# Designing a Nanobody Against an RNA Polymerase Subunit

The target is a subunit of DNA-directed RNA polymerase from Eumetazoa, part of the machinery that copies DNA into RNA. The binder is a nanobody, a single antibody domain that grips mainly through three loops, CDR1 to CDR3. Every structure and outcome below is computed; none has been tested by experiment. Both chains are numbered sequentially from their first residue.

Target sequence: MFYHISLEHEILLHPRYFGPNLLNTVKQKLFTEVEGTCTGKYGFVIAVTTIDNIGAGVIQPGRGFVLYPVKYKAIVFRPFKGEVVDAVVTQVNKVGLFTEIGPMSCFISRHFISYVVFFENSNPPCYKTVDEDIVIQQDDEIRLKIVGTRVDKNDIFAIGSLMDDYLGLVS

Starting binder sequence: EVQLVESGGGVVQPGGSLRLSCVASRISLRRYVMAWYRQTPGNQRDWLATIFSNGRTSYADSVKGRFTVSRDNAKNTVYLQMNSLRPEDTALYYCRDLNRNYWGQGTLVTVSS

Computed backbone of the complex, before any changes:
């Protein structure tokens, strides 16, 4: 789910920024350009930890910009289908459970919660069994299985399930 | 609203030790990935250490061997033990919840003779 991995990024630098503070400028530009971004390949880039290498700059035709290849390490959040993870319920309604897993939203359809629970439109709304042995509501911690993910520009969304015996409320 | 509160900062002589604490409200840190950062004036926050939910740790080279990150789940607290402090360790120290991207307010550490 969270990984500390090596990544690469290219920094385009305008000549006005050349000088004794070049390294600090490249660092700042790297952090601004990569932290908080999301790709299907690496997931969310949460935190740049180290800059391992700033390669030789390549002068770009025309305007004198220089392209610097940068190798760095970052902590990333990368969901995988089939992973079992703990999440926090943020909203409950008749269509299902809205949850968060770290930086990622995860939706659990009411059909993937359990055959034996039903929605109760109370305050707060919940899913529960008839005997109230199980009650799932906002702010509860639940264990879910990721059954699908969707990448949408700068975000990843997941679809989860509680349908296995080891899933559901984390007592 | 989740809050992270750092404490344990202060003034210490070179070679001294301090232990910083980061206490969370309204969440259990047991399964969270937590990190420590520091910031000097005019500079970006520098990553120092991370403690993963499985207890593994990683450190920046500048503090490896001197600083230790740890967790006490019973107290819902993450610690940064800082030994062999140097004047360049003077900074505002932050804890960060990497799961939800929450930051504490920071605690000041001053290392001077």
């Amino acid at each position: 789910m969270f990984y500390h991995i090596s990544l690469e990024h290219e920094i385009l630098l305008h000549p006005r920024y050349f000088g004794p503070n070049l390294l600090n400028t490249v660092k700042q530009k790297l952090f601004t350009e990569v932290e908080g971004t999301c790709t299907g390949k690496y997931g969310f880039v949460i935190a740049v930890t180290t800059i391992d290498n700033i390669g030789a700059g390549v002068i770009q035709p025309g305007r004198g910009f220089v392209l610097y290849p940068v190798k760095y390490k970052a902590i990333v959040f990368r969901p995988f289908k089939g992973e079992v993870v703990d999440a926090v319920v943020t909203q409950v309604n008749k269509v299902g459970l809205f949850t968060e897993i770290g930086p990622m939203s995860c939706f659990i359809s009411r059909h993937f919660i359990s055959y034996v629970v039903f929605f109760e439109n109370s305050n707060p709304p919940c899913y529960k069994t008839v005997d109230e042995d199980i009650v799932i509501q906002q702010d509860d911690e639940i264990r879910l299985k990721i059954v699908g993910t969707r990448v949408d520009k700068n975000d990843i969304f997941a679809i989860g399930s509680l349908m296995d015996d080891y899933l559901g409320l984390v007592s | 609203e989740v809050q992270l509160v750092e404490s344990g900062g202060g003034v210490v002589q070179p070679g001294g030790s301090l232990r910083l604490s980061c206490v969370a409200s309204r969440i259990s840190l047991r399964r969270y990935v937590m990190a420590w950062y520091r910031q000097t004036p005019g500079n970006q926050r520098d990553w120092l250490a991370t403690i993963f939910s499985n207890g593994r740790t990683s450190y920046a080279d500048s503090v490896k061997g001197r600083f230790t990150v740890s967790r006490d789940n019973a107290k819902n607290t993450v610690y940064l033990q800082m030994n062999s402090l140097r004047p360049e360790d003077t900074a505002l120290y932050y804890c960060r919840d990497l799961n939800r991207n929450y930051w504490g307010q920071g605690t000041l550490v001053t290392v001077s003779s």

## The Site

The target's site is mostly β-strand. Phe2, Ile46, Ala47, Ile75, Val84 and Val88 offer nonpolar surface, while His4, Asp86, Glu141 and Arg143 add polar or charged groups. In the starting model, binder Leu98 (CDR3) packs on target Ile46 and Ile75, and binder Val33, Phe52 and Asn99 pack on target Phe2. Binder Arg31 forms a salt bridge with target Asp86, and binder Trp47, in the framework, covers target His4, Thr49 and Thr50.

Each candidate below carries two edits to the parent sequence, the best design so far.

## Tyrosine 32 to Glutamine, Phenylalanine 52 to Isoleucine

Against the target, tyrosine 32 to glutamine with phenylalanine 52 to isoleucine makes for a much worse binder, by prediction. The parent sequence stays. Binder Tyr32 (CDR1) had no steady contact, whereas Phe52 (CDR2) packed on target Phe2. The edited complex has no reliable modelled placement, so new contacts cannot be read. Losing an aromatic ring beside Phe2 may contribute, but the edits are not separated.

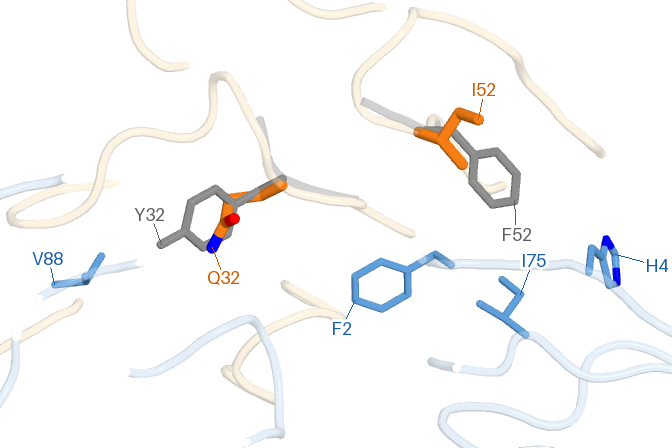
Phenylalanine 52 to isoleucine and tyrosine 32 to glutamine near target Phe2, His4, Ile75 and Val88, with the old side chains gray, the new ones orange and the target's residues blue. In every panel, a dashed line is a polar contact in that particular model; the description keeps to bonds found in a majority of the models.

## Leucine 98 to Asparagine, Asparagine 99 to Tyrosine

We would call leucine 98 to asparagine with asparagine 99 to tyrosine a clear loser for binding the target, as predicted. The parent sequence is kept. Both residues lie in CDR3: Leu98 packed on target Ile46 and Ile75, Asn99 on target Phe2. The model cannot place the new pair dependably. A polar asparagine is probably a poor match for two isoleucines, though tyrosine 99 could share the blame.

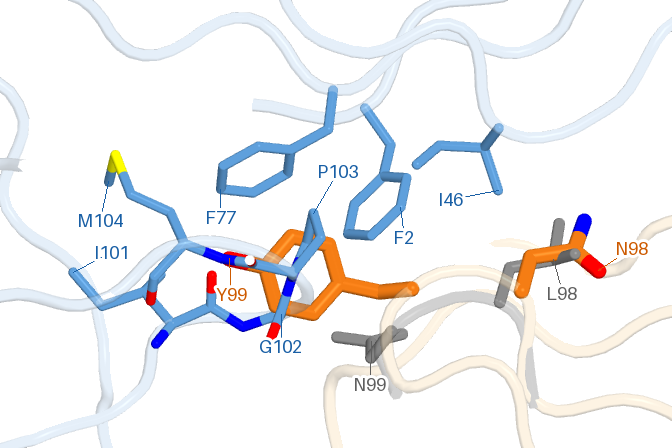
Leucine 98 to asparagine and asparagine 99 to tyrosine near target Phe2, Ile46, Phe77, Ile101, Gly102, Pro103 and Met104.

## Serine 58 to Arginine, Arginine 96 to Glutamate

Given serine 58 to arginine and arginine 96 to glutamate, the expected binding is greatly diminished. Neither edit is adopted. Binder Ser58 (CDR2) only grazed target His4, but the side chain of binder Arg96 (CDR3) hydrogen-bonded to the backbone of target Ile46. No trustworthy pose emerges for the pair. Reversing the charge at position 96 may have cost that bond; the contribution of position 58 is unknown.

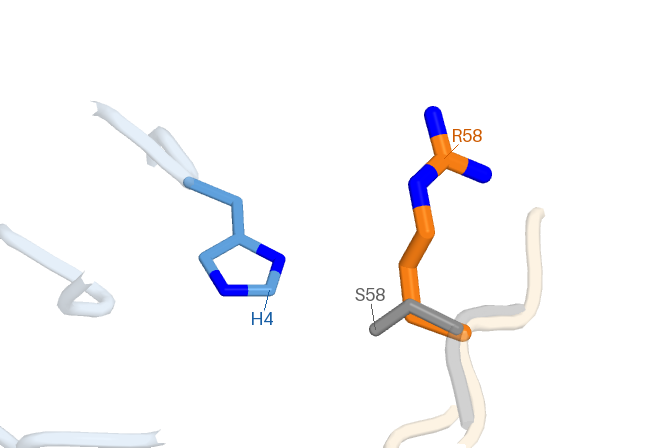
Serine 58 to arginine near target His4.

## Serine 28 to Asparagine, Leucine 98 to Phenylalanine

After serine 28 to asparagine and leucine 98 to phenylalanine, the binder is predicted to show a gain in affinity over the running best. Both edits are carried forward. Binder residue 28 (CDR1) makes no steady contact before or after. Phe98 keeps Leu98's packing on target Ile46 and Ile75 and adds target Phe2 and Ala47. Meanwhile, binder Arg31 loses its packing on Asp86 and binder Thr50 its packing on Ile75. The larger nonpolar side chain plausibly covers more of this greasy patch.

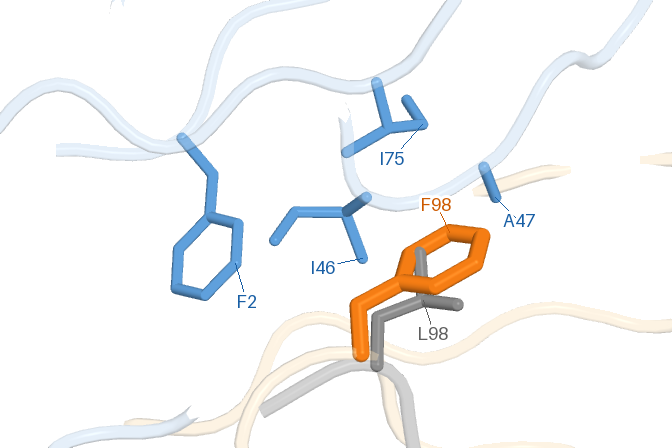
Leucine 98 to phenylalanine near target Phe2, Ile46, Ala47 and Ile75.

## Tyrosine 32 to Asparagine, Asparagine 99 to Serine

Tyrosine 32 to asparagine with asparagine 99 to serine is likely a setback, according to the prediction. The parent sequence is unchanged. In it, binder Tyr32 now hydrogen-bonds to target Glu141; Asn32 makes no steady contact. Ser99 still packs on target Phe2, and binder Phe52 gains packing on target Ile75. The lost hydrogen bond is the most visible possible cause.

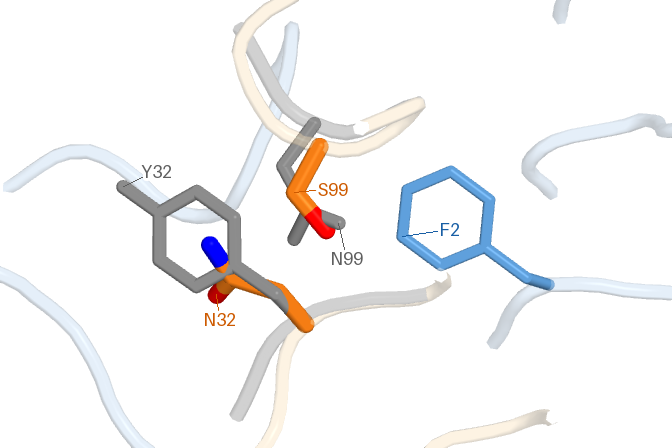
Asparagine 99 to serine and tyrosine 32 to asparagine, with target Phe2 drawn.

## Asparagine 54 to Aspartate, Serine 58 to Aspartate

Against the target, asparagine 54 to aspartate with serine 58 to aspartate makes for a better binder, in the model's estimate. Both edits, in CDR2, join the parent sequence. Position 54 touches nothing steadily in either version. Asp58 retains Ser58's hydrogen bond to target His4 and also packs on it, while binder Arg31 loses a hydrogen bond to the backbone of target Val84. An acidic group may suit histidine, which can carry positive charge.

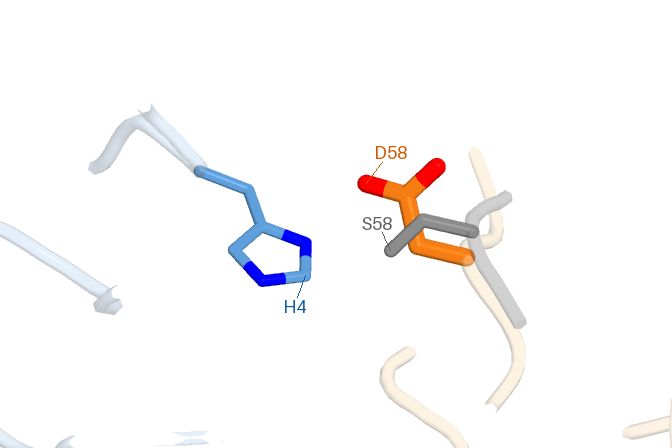
Serine 58 to aspartate near target His4.

## Arginine 26 to Asparagine, Phenylalanine 98 to Tryptophan

We would call arginine 26 to asparagine with phenylalanine 98 to tryptophan a heavy loser for binding the target, as computed. The parent sequence stands. Binder Arg26 (CDR1) had no steady contact; Phe98 packed on target Phe2, Ile46, Ala47 and Ile75. The model finds no dependable arrangement for the edited pair. Tryptophan is larger than phenylalanine and may be too bulky here.

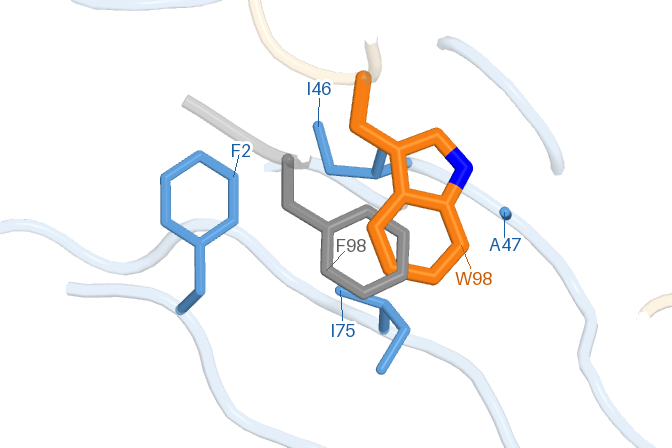
Phenylalanine 98 to tryptophan near target Phe2, Ile46, Ala47 and Ile75.

## Arginine 56 to Glutamine, Asparagine 101 to Glutamine

Given arginine 56 to glutamine and asparagine 101 to glutamine, the model would expect binding that is essentially unaltered. The edits are not carried forward. Binder Arg56 (CDR2) had only a marginal touch on target Phe2, which Gln56 gives up. Binder Gln101 (CDR3) gains an equally faint touch on target Ile46. Such small changes at the edge are consistent with a level result.

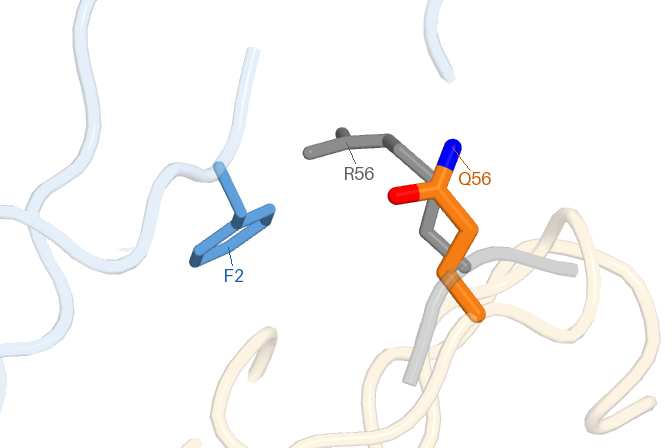
Arginine 56 to glutamine near target Phe2.

## Aspartate 58 to Glutamate, Asparagine 99 to Tyrosine

After aspartate 58 to glutamate and asparagine 99 to tyrosine, the binder is predicted to show a loss in affinity relative to the running best. The parent sequence remains. Glu58 preserves both the hydrogen bond and the packing on target His4. Tyr99 keeps target Phe2, adds Ile101 and hydrogen-bonds to the backbone of target Asp86. Binder Gln44 gains target Phe31, while binder Arg31 loses packing on target Arg143. On balance these contacts do not explain the decline.

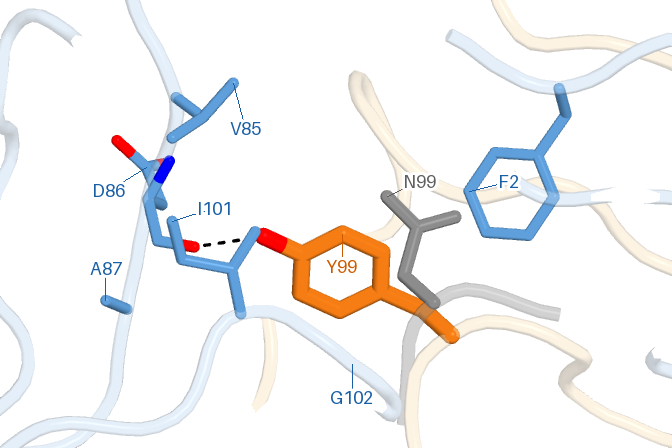
Asparagine 99 to tyrosine near target Phe2, Val85, Asp86, Ala87, Ile101 and Gly102.

## Aspartate 58 to Tyrosine, Phenylalanine 98 to Threonine

Aspartate 58 to tyrosine with phenylalanine 98 to threonine is likely a severe setback, by prediction. Neither edit is retained. The parent's contacts with target His4, through Asp58, and with the nonpolar patch, through Phe98, have no readable replacement, because the new pose is unreliable. Threonine is smaller and more polar than phenylalanine, a plausible weakness, but tyrosine 58 may matter too.

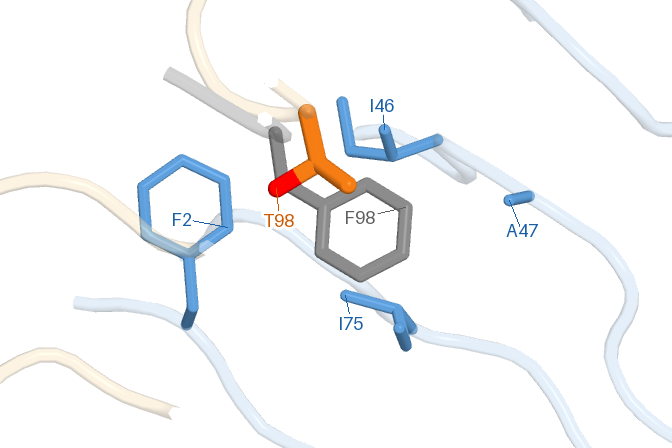
Phenylalanine 98 to threonine near target Phe2, Ile46, Ala47 and Ile75.

## Aspartate 58 to Tyrosine, Arginine 96 to Serine

Against the target, aspartate 58 to tyrosine with arginine 96 to serine makes for a far worse binder, the prediction says. The parent sequence holds. Its Arg96 now only brushes target Ile46 and Ala47, while Asp58 bonds to and packs on target His4. Again the altered complex cannot be placed with confidence. Replacing the acidic group facing histidine may hurt, yet tyrosine 58 has not been tried alone.

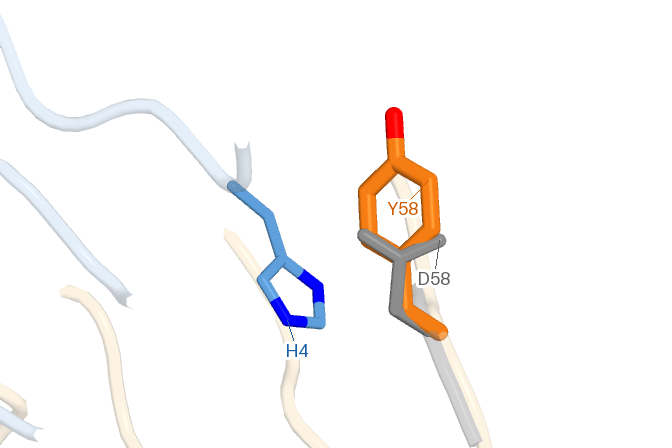
Aspartate 58 to tyrosine near target His4.

## Threonine 50 to Isoleucine, Asparagine 99 to Glycine

We would call threonine 50 to isoleucine with asparagine 99 to glycine a marked loser for binding the target, as modelled. The parent sequence is kept. Binder Ile50 (CDR2) packs more firmly on target Ile75 than Thr50 did. Gly99, however, drops target Phe2 for a slight touch on Gly102. Binder Arg31 also leaves target Arg143, and binder Tyr32 loses its hydrogen bond to target Glu141. Glycine's lack of a side chain may leave Phe2 poorly covered.

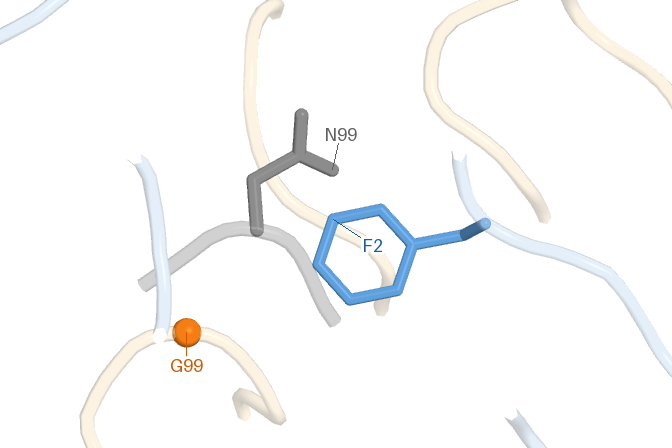
Asparagine 99 to glycine near target Phe2.

## Isoleucine 27 to Leucine, Phenylalanine 98 to Leucine

Given isoleucine 27 to leucine and phenylalanine 98 to leucine, the expected binding is about unaltered. The parent sequence stays in place. Binder residue 27 (CDR1) loses a faint touch on target Glu141. Leu98 gives up target Phe2 and Ala47 but keeps Ile46 and Ile75. Binder Thr50 gains packing on target Ile75, and the side chain of binder Arg56 hydrogen-bonds to the backbone of target Phe2. These gains may offset the smaller nonpolar contact.

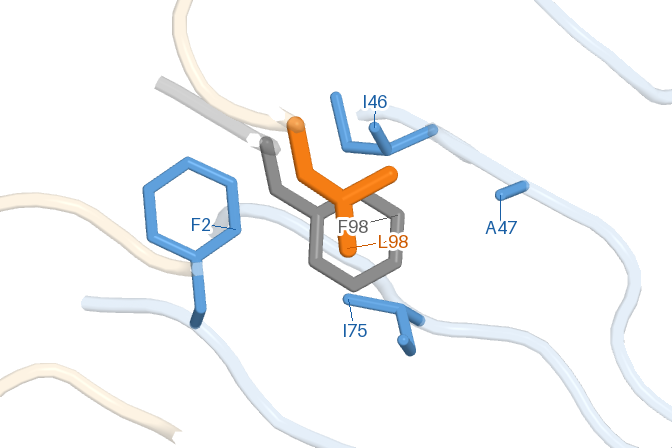
Phenylalanine 98 to leucine near target Phe2, Ile46, Ala47 and Ile75.

## Isoleucine 27 to Threonine, Phenylalanine 98 to Tryptophan

After isoleucine 27 to threonine and phenylalanine 98 to tryptophan, the binder is predicted to show a large loss in affinity relative to the running best. Neither edit advances. Binder Ile27 had only a weak touch on target Glu141, so the change at Phe98, with its four nonpolar partners, is the more suspect. No dependable pose is available to confirm this. Excess bulk is again a plausible reason.

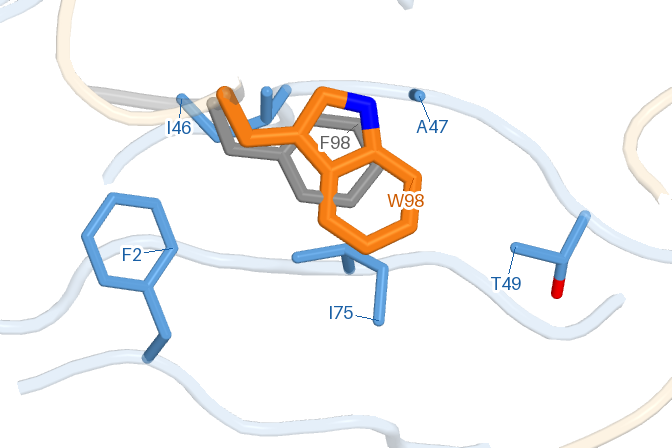
Phenylalanine 98 to tryptophan near target Phe2, Ile46, Ala47, Thr49 and Ile75.

## Phenylalanine 52 to Tyrosine, Asparagine 99 to Tyrosine

Phenylalanine 52 to tyrosine with asparagine 99 to tyrosine is likely a setback, on the computed evidence. The parent sequence continues. Binder Tyr52 keeps target Phe2 but loses Tyr3; Tyr99 still packs on Phe2, and binder Thr50 gains target Ile75. Tyrosine's added polar group may suit this nonpolar contact less well, but the modest contact changes do not settle the matter.

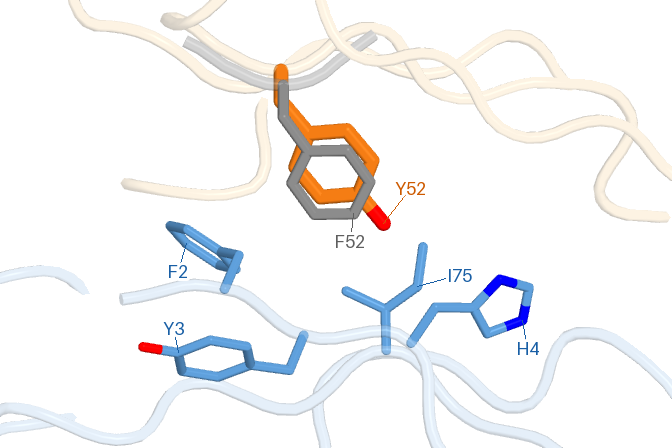
Phenylalanine 52 to tyrosine near target Phe2, Tyr3, His4 and Ile75.

## Arginine 56 to Glycine, Phenylalanine 98 to Glutamate

Against the target, arginine 56 to glycine with phenylalanine 98 to glutamate makes for a much worse binder, by prediction. The parent sequence is retained. Binder Arg56 was marginal, while Phe98 sat on target Phe2, Ile46, Ala47 and Ile75. The edited complex has no credible placement. A negative charge is likely ill suited to that nonpolar patch.

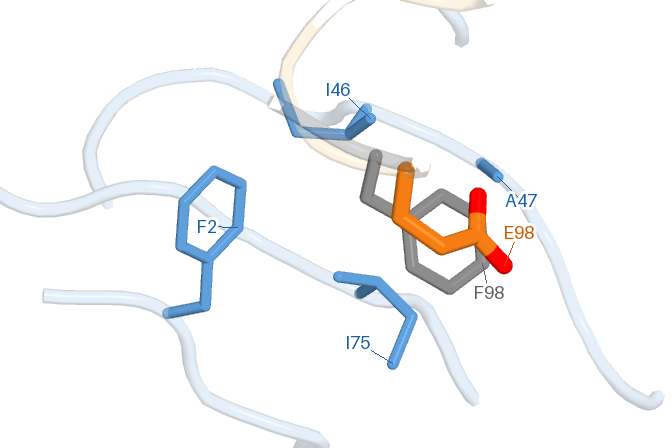
Phenylalanine 98 to glutamate near target Phe2, Ile46, Ala47 and Ile75.

## Arginine 30 to Serine, Asparagine 101 to Glutamine

We would call arginine 30 to serine with asparagine 101 to glutamine a winner for binding the target, as predicted. Both edits enter the parent sequence. Binder Ser30 (CDR1) lightly touches target Arg143, and Gln101 lightly touches target Ile46; neither original residue had a steady contact. Binder Tyr32 now packs on target Glu141 and binder Phe52 on target Ile75, though binder Phe98 loses target Phe2. Removing a positive charge near Arg143 may help.

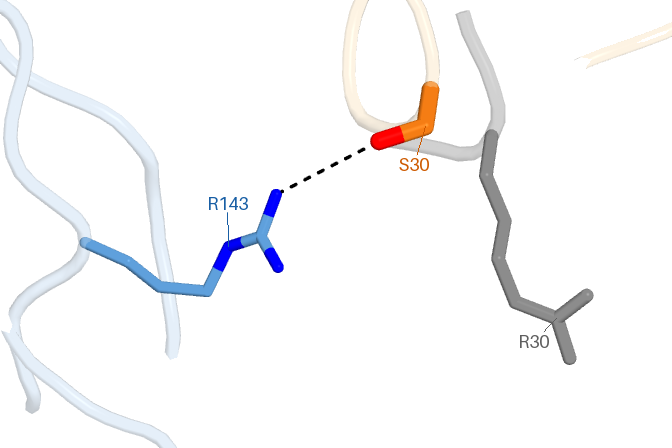
Arginine 30 to serine near target Arg143.

## Arginine 31 to Histidine, Asparagine 99 to Leucine

Given arginine 31 to histidine and asparagine 99 to leucine, the model would expect binding that is severely diminished. The parent sequence stands. Binder Arg31 (CDR1) hydrogen-bonded to the backbone of target Val84 and packed on Val84, Asp86 and Arg143; His31 keeps only Arg143. Leu99 exchanges target Phe2 for Ile101. The shorter histidine may reach fewer partners, but both positions lost contacts.

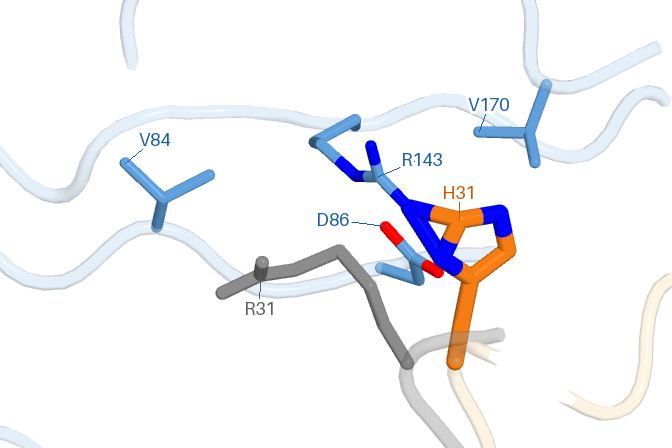
Arginine 31 to histidine near target Val84, Asp86, Arg143 and Val170.

## The Final Design

The best design is therefore the parent sequence from the arginine 30 to serine candidate. It is predicted to be far better than the start, with a confident modelled interface. In it, binder Asn28 packs on target Val170 and hydrogen-bonds to the backbone of target Ser171.

Final binder sequence: EVQLVESGGGVVQPGGSLRLSCVASRINLSRYVMAWYRQTPGNQRDWLATIFSDGRTDYADSVKGRFTVSRDNAKNTVYLQMNSLRPEDTALYYCRDFNRQYWGQGTLVTVSS

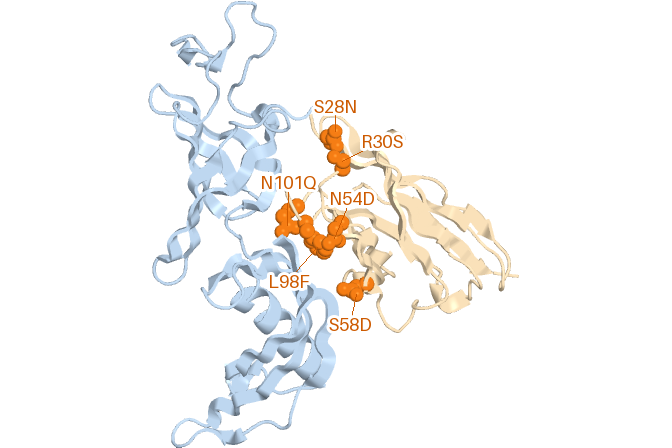
The whole final complex, with the target pale blue, the binder pale orange and the side chains that differ from the start shown as orange spheres.

## What This Target Wants from a Binder

The predictions favor a nonpolar side chain of moderate size at binder position 98, facing target Ile46, Ala47 and Ile75. Phenylalanine and leucine both serve; the level result on returning to leucine leaves phenylalanine's own advantage uncertain. Tryptophan, asparagine, threonine and glutamate there all appeared in strongly losing pairs and are best avoided.

At position 52, phenylalanine is favored against target Phe2 and its neighbors; isoleucine and tyrosine accompanied losses. Asparagine is the safest choice at 99, since tyrosine, serine, glycine and leucine never appeared in an improved candidate. Retained contact with Phe2 was not enough, and every one of those tests included a second edit.

Around the nonpolar center, the predictions favor arginine at 31 for target Val84 and Asp86, tyrosine at 32 for target Glu141, and aspartate at 58 for target His4. Arginine or tyrosine at 58 came with large losses; glutamate kept the histidine contacts within a losing pair. Arginine at 96 also merits keeping, although its contact faded and its replacements were never isolated. Positions 56 and 101 tolerate glutamine, and serine at 30 belongs to a winning pair. The sound strategy is to preserve the nonpolar core, match the charged rim and treat paired edits as clues, not proof.